# Substitutions in a nanobody against a GntR-family transcriptional regulator

Target, a GntR-family transcriptional regulator: MLIRLSDGSPASIAEQISFQIRLAVSRGDVAVGEKLPSARDLAASLDVNMHTVLRAYDSLREAGVIALSRGRGATVVGGDEPGVRDVLEAVAAMVAEAARAGISPRELAGIVKGMETT

Starting nanobody, numbered sequentially along its chain: EVQLVESGGGLVQPGGSLTLSCAASGFTVSNYYNAWYRQAPGKKRELVAGINDDGSTNYMDSVKGRFTISRDNAKNSVYLQMNSLRAEDTAVYYCATFLWDESSADTVWGQGTLVTVSS

Predicted starting complex, target first:
């Protein structure tokens, strides 16, 4: 599982981590029953505070994507529903296309926000 | 020996209710994440509802407000109360428990119980 953090993103580090894990699960890159890295190991790998990873993991737990045990082990227990999964895939494609067109993540967020009426 | 056995499936009319039961042996359900999954013909198995060791729950959006997962620690059992059933809820329902420690993960699955929602 590859996670890439962006300083130019309007999303917090925790939000970036949680979204990318949701996307990896939706694609089948990480299967139900697979173990994720410990919060400590992932934080070290990403060079971020462990509490930031714990916030991301807690968000994923509340969404039903992972379950956490007392030992802070994290295991994938579900993916998003098919409709939500399709949205996540479309967002990933849109982000990739925006990058190729030189549209920053902040600009892209503004475009999406401009579409939310009606 | 670690085992989950589902029961309570059957034929029910739209708008009806069923309670699924999942009896566990060989481990204590309240120590782990317990979940109900379902698989309709031609579709992938999907998470329906889960309950964490701390009692917090999660539900897929389409069942929220209609289904309730619960646990009876004295009976070492997990339940799924299904209300306001719809044709699209027709599936084989599986109970699962995720047995984790720091070095390993193991998933215990039941054999499944069929729920059919049809007039």
């Amino acid at each position: 599982m590859l996670i890439r953090l962006s300083d130019g993103s309007p999303a917090s580090i925790a939000e970036q981590i949680s979204f990318q894990i949701r996307l990896a699960v939706s694609r089948g890159d990480v299967a139900v029953g697979e173990k994720l890295p410990s919060a400590r190991d992932l934080a070290a790998s990403l060079d971020v505070n462990m509490h930031t990873v714990l916030r991301a993991y807690d968000s994923l737990r509340e969404a039903g994507v992972i379950a956490l045990s007392r030992g802070r082990g994290a295991t994938v227990v579900g993916g998003d529903e098919p409709g939500v999964r399709d949205v996540l895939e479309a967002v990933a494609a849109m982000v990739a296309e925006a990058a190729r067109a030189g549209i920053s993540p902040r600009e892209l967020a503004g475009i999406v926000k401009g579409m939310e009426t009606t | 020996e670690v085992q989950l056995v589902e029961s309570g499936g059957g034929l029910v009319q739209p708008g009806g209710s069923l309670t699924l039961s999942c009896a566990a042996s060989g481990f204590t359900v309240s120590n782990y994440y317990n979940a109900w999954y379902r698989q309709a013909p031609g579709k992938k198995r999907e998470l329906v509802a889960g309950i964490n060791d701390d009692g917090s729950t999660n539900y897929m959006d389409s069942v929220k407000g209609r289904f309730t997962i619960s646990r009876d620690n004295a009976k070492n059992s997990v339940y799924l109360q299904m209300n306001s059933l719809r044709a699209e809820d027709t599936a084989v329902y599986y109970c699962a428990t995720f047995l984790w420690d720091e070095s390993s993960a193991d998933t215990v699955w039941g054999q499944g119980t069929l729920v059919t929602v049809s007039s």

All structures and binding effects described here are computed predictions, not measurements.

## 1. D101T and A105T

In the binder's CDR3, D101 has no steady target contact, and A105 grazes target G33 and T75. What happens when both become threonine?

Predicted binding is improved, and this mutant becomes the working design. T105 packs against and hydrogen-bonds to target T75, while the T101 backbone hydrogen-bonds to target K35. Either substitution could account for the gain.

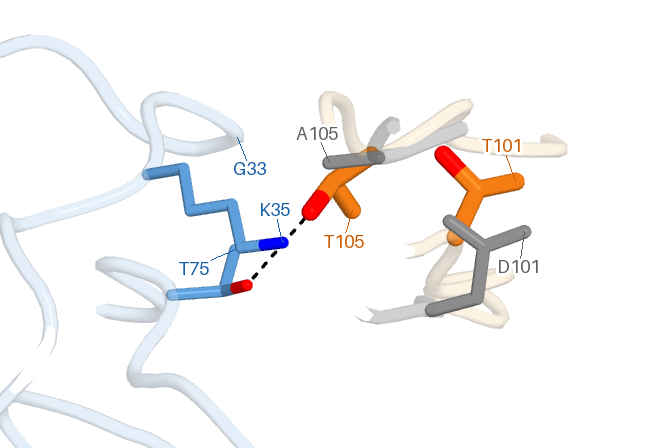
D101T and A105T, with old side chains in gray, new ones in orange, and target G33, K35 and T75 in blue. Only one of the repeated predictions is pictured each time, with dashes for its possible hydrogen bonds; the text follows the consensus of the predictions, so the two can differ.

## 2. T107V

CDR3 residue T107 lightly touches target G33. What does exchanging its hydroxyl for a methyl group do?

The modelled interaction gets stronger, so T107V joins the working design. Contact with G33 stays light. Binder N52 gains a hydrogen bond to the target's L68 backbone, while those from binder S56 to target R61 and from the binder's E102 backbone to target K35 disappear. A nonpolar side chain may suit this edge of the interface.

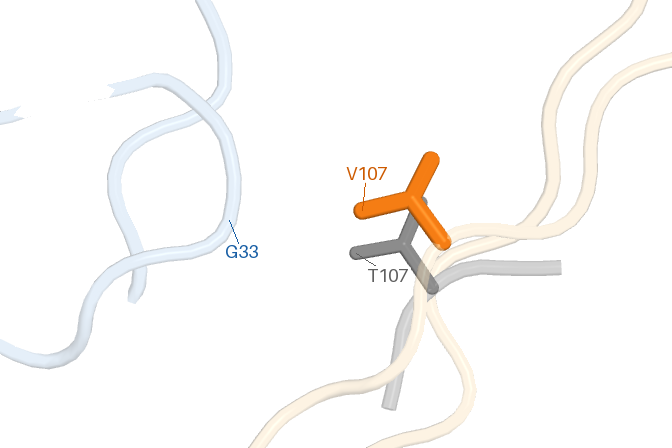
T107V beside target G33.

## 3. E102Y

E102 in CDR3 brushes target K35 and R72. How does tyrosine compare?

Predicted binding is greatly reduced. Y102 brushes only K35, and binder N52 loses its bond to target L68. The acid may have supplied a longer-range attraction to the two positive side chains.

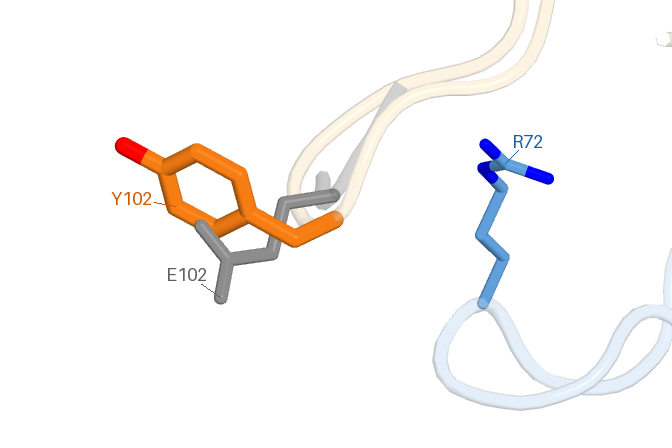
E102Y near target R72.

## 4. N52V and W100N

N52 in CDR2 hydrogen-bonds to the target's L68 backbone, and W100 in CDR3 rests on target A67, S69 and R72. What follows from making them valine and asparagine, respectively?

The pair is computed to be highly unfavorable. Valine's side chain cannot hydrogen-bond, and N100 retains only the R72 contact. Binder N31 and Y32 also engage R72, but binder T105 loses its bond to target T75. The effects of the two substitutions cannot be separated.

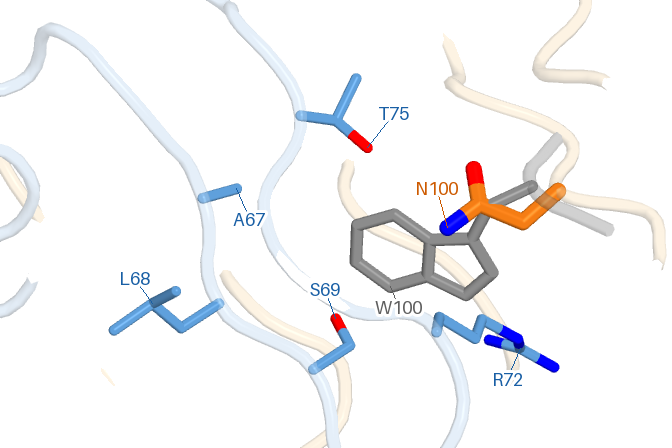
W100N with target A67, L68, S69, R72 and T75.

## 5. N52T and W100Y

Can threonine and tyrosine stand in for binder N52, which bonds to target L68, and binder W100, which covers target A67, S69 and R72?

This mutant severely underperforms the working design in silico. It cannot be placed reliably on the target, so contacts do not explain the result.

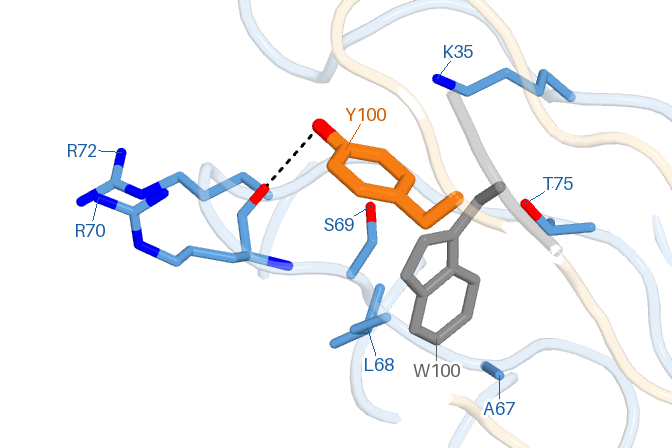
W100Y with nearby target residues, including A67, S69 and R72.

## 6. V107S

V107 in CDR3 just reaches target G33. What is the effect of a small, polar serine?

V107S is predicted to impair binding. The light contact persists, while binder S56 regains its bond to target R61 and binder N52 loses its bond to target L68. Valine outranks both threonine and serine, suggesting a nonpolar preference that may act through loop positioning.

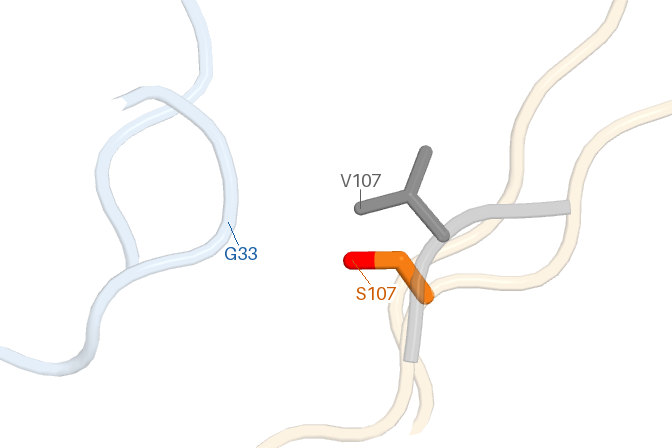
V107S beside target G33.

## 7. F98S

F98 in CDR3 lies against target V32, G33 and V77. How does serine fare there?

The modelled interaction gets much weaker, and no dependable binding geometry emerges. Serine is probably too small and polar to cover this hydrophobic patch.

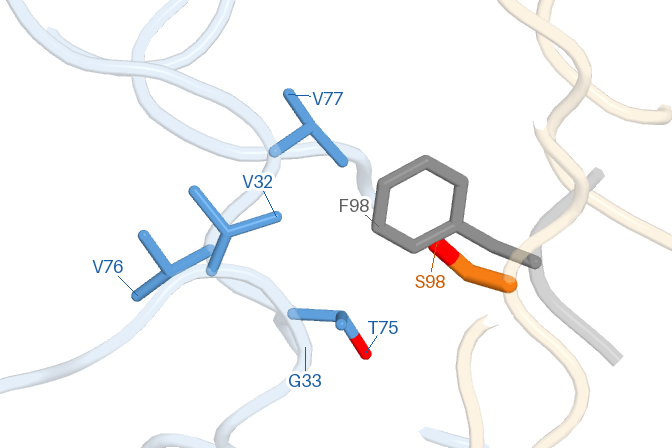
F98S with target V32, G33, T75, V76 and V77.

## 8. T105H and V107S

In CDR3, T105 packs against and hydrogen-bonds to target T75, while V107 skims target G33. What if they become histidine and serine?

Predicted binding is sharply reduced. H105 lies against target K35 instead of T75, and S107 has no steady contact. Binder N52 and T101 also lose their hydrogen bonds to the target. Because V107S alone costs less, histidine probably adds to the damage.

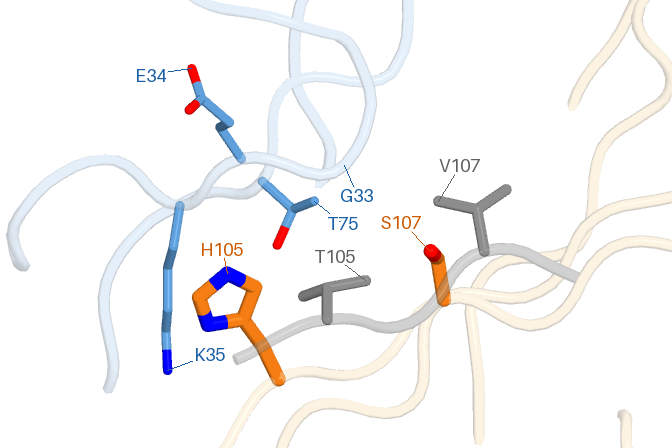
T105H and V107S with target G33, E34, K35 and T75.

## 9. N52D

N52 in CDR2 hydrogen-bonds to the backbone of target L68. Does switching to the similarly shaped aspartate matter?

The substitution is computed to be unfavorable. D52 only grazes target A67, L68 and S69, and binder W100 comes away from A67. One plausible reason is that aspartate lacks the amide's hydrogen-bond donor.

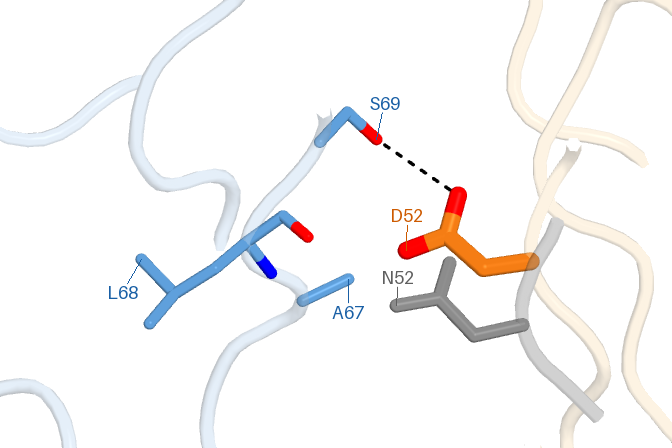
N52D beside target A67, L68 and S69.

## 10. W100T

The large ring of CDR3 residue W100 spans target A67, S69 and R72. What happens with threonine in its place?

Predicted binding is essentially unchanged, and the working design keeps W100. T100 packs only against R72. Binder N52 loses its bond to target L68, while binder S56 gains one to target R61. In the framework, K44 moves away from the like-charged target R85, and M60 leaves target E81. These shifts may offset each other, and the ring appears dispensable.

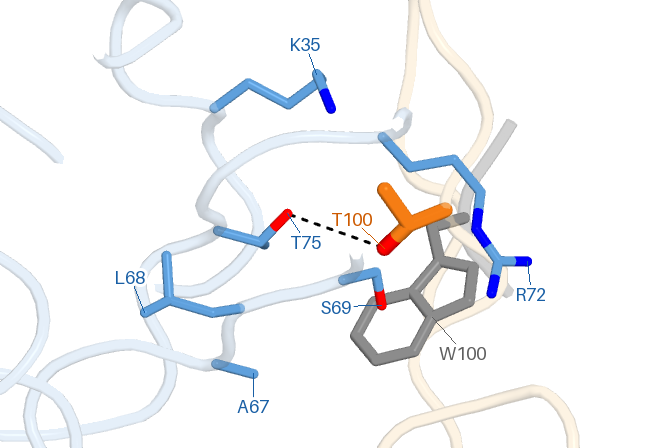
W100T with nearby target residues, including A67, S69 and R72.

## 11. S104L

S104 in CDR3 makes glancing contact with target K35. How does the larger leucine perform?

It underperforms in silico. L104 still only grazes K35, the binder's E102 backbone gains a hydrogen bond to that lysine, and binder N52 loses its bond to target L68. Leucine may add hydrophobic surface without burying it.

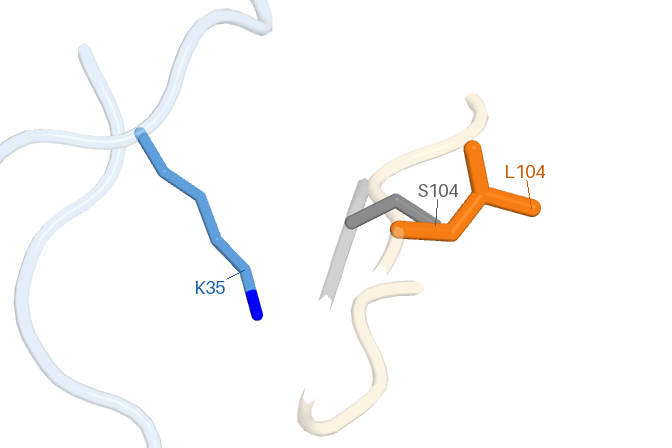
S104L near target K35.

## 12. F98L

Binder F98 covers target V32, G33 and V77. What changes with leucine, which is hydrophobic but has no ring?

The modelled interaction gets weaker. L98 contacts target T75 and V77, while binder W100 leaves target A67 and binder T105 loses its bond to T75. Leucine costs less than serine, suggesting that both hydrophobicity and shape matter here.

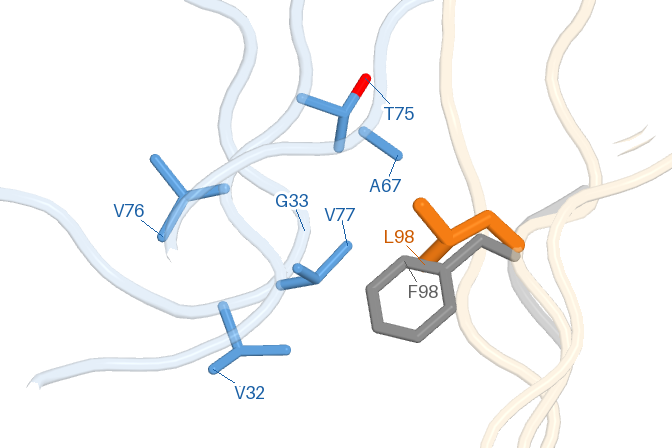
F98L with nearby target residues, including V32, G33, T75 and V77.

## 13. N58S and E102W

N58 in CDR2 lightly touches target G64, as E102 in CDR3 does target K35 and R72. What do serine at 58 and tryptophan at 102 bring?

Together they are predicted to impair binding greatly, and the binder's placement is uncertain. The result resembles E102Y, which also trades the acid for an aromatic ring, but N58S may contribute.

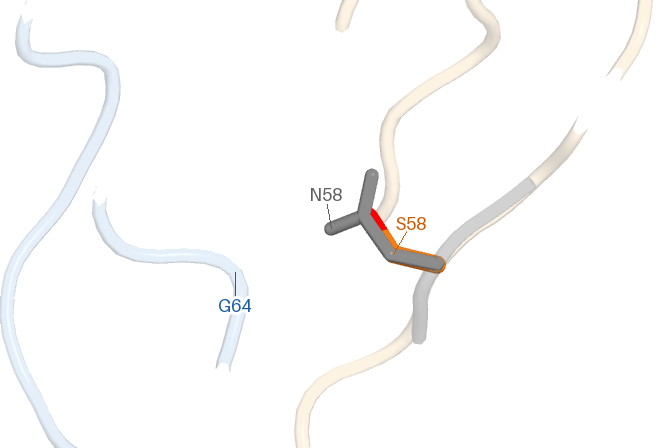
N58S beside target G64.

## 14. W100F and T105V

In CDR3, W100 contacts target A67, S69 and R72, and T105 hydrogen-bonds to target T75. How do phenylalanine and valine compare?

Predicted binding is reduced. F100 packs against target S69, R72 and T75, and V105 against target K35 and T75. The binder also loses contacts with target L68 and E81. The missing hydroxyl at 105 is a plausible cause, though neither substitution is tested alone.

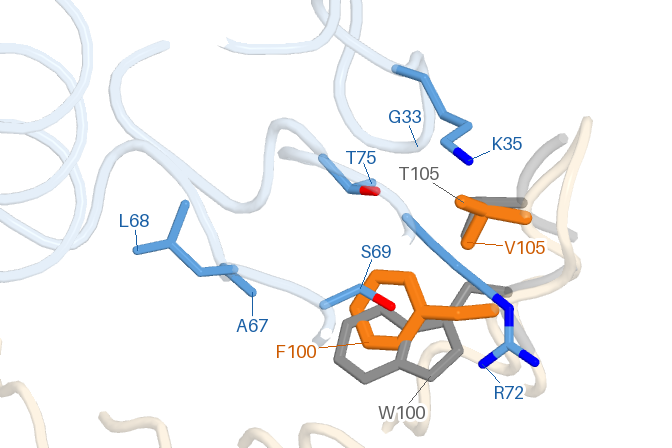
W100F and T105V with nearby target residues, including K35, S69, R72 and T75.

## 15. Y33S

Y33 in CDR1 sits against target A67 and V77. What results from serine, which keeps a hydroxyl on a shorter side chain?

Y33S is computed to be strongly unfavorable, with no reliable arrangement of the complex. The ring probably provides nonpolar packing beyond serine's reach.

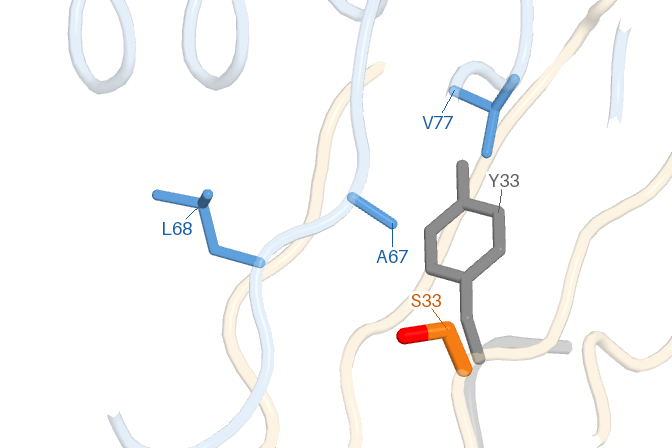
Y33S with target A67, L68 and V77.

## 16. F98Y and T105Y

Binder F98 rests on target V32, G33 and V77, and binder T105 bonds to target T75. What if both become tyrosine?

The modelled interaction gets far weaker, and the new contacts cannot be assigned with confidence. A hydroxyl in the hydrophobic patch, crowding at 105, or both could be responsible.

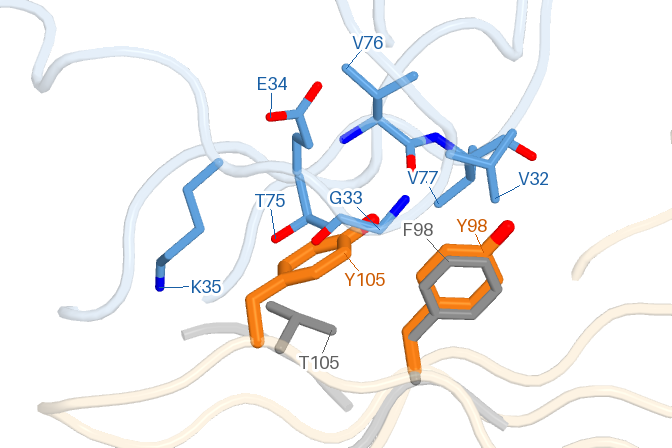
F98Y and T105Y laid onto the working design's pose, with target residues including V32, K35, T75 and V77.

## 17. W100M

Binder W100 presents a rigid ring to target A67, S69 and R72. How does flexible methionine fare?

W100M is predicted to improve binding and enters the working design. M100 packs against target A67, R72 and T75, and the binder's N31 backbone hydrogen-bonds to R72. In CDR2, D54 forms a salt bridge with target R61, and N52 trades its bond to target L68 for packing against R61. Methionine may fit the strand surface in a way that lets neighboring loops settle.

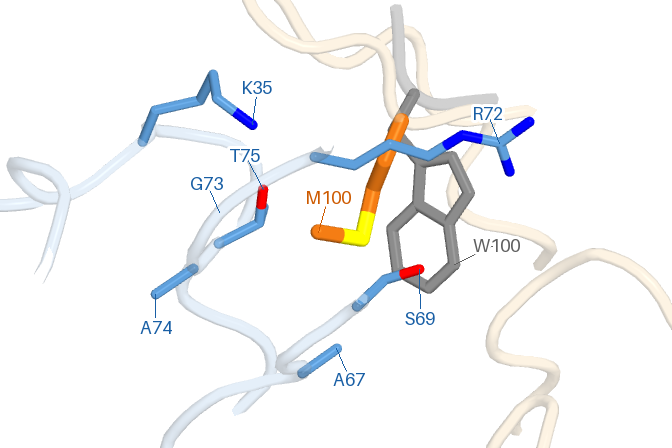
W100M with nearby target residues, including A67, R72 and T75.

## What the predictions favor

The best design carries W100M, D101T, A105T and T107V. It far outperforms the starting nanobody in silico, and its interface is predicted with moderate confidence.

Final sequence: EVQLVESGGGLVQPGGSLTLSCAASGFTVSNYYNAWYRQAPGKKRELVAGINDDGSTNYMDSVKGRFTISRDNAKNSVYLQMNSLRAEDTAVYYCATFLMTESSTDVVWGQGTLVTVSS

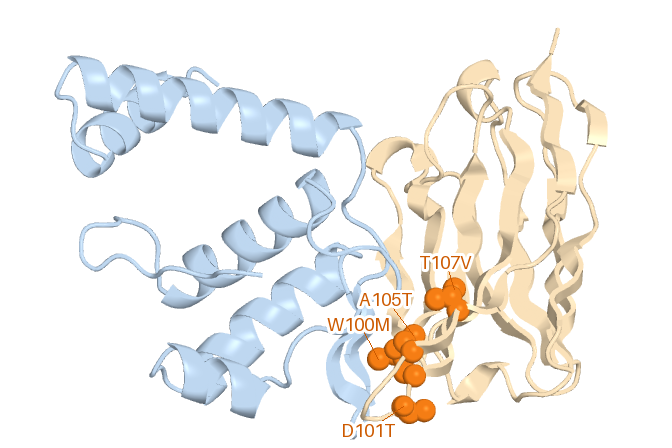
The final complex, with the target in pale blue, the binder in pale orange and side chains that differ from the start as orange spheres.

The predictions favor aromatic rings at binder Y33 and F98, covering the target's nonpolar V32, A67 and V77, with framework Y37 and L47 also meeting V77. In CDR3, they favor flexible methionine at 100, nonpolar valine at 107, and the jointly introduced T101 and T105, which hydrogen-bond to target K35 and T75, respectively.

Around this core, acidic binder residues complement the target's positive charges. D53 and D54 pair with target R61 in the final model, and E102 is best retained. Asparagine is preferred at binder position 52, although its bond to target L68 is not essential.

The predictions disfavor shrinking binder Y33 or F98, and placing aspartate at 52, an aromatic at 102, leucine at 104 or serine at 107. Rings at 105 also look unfavorable, though they appear only alongside other substitutions.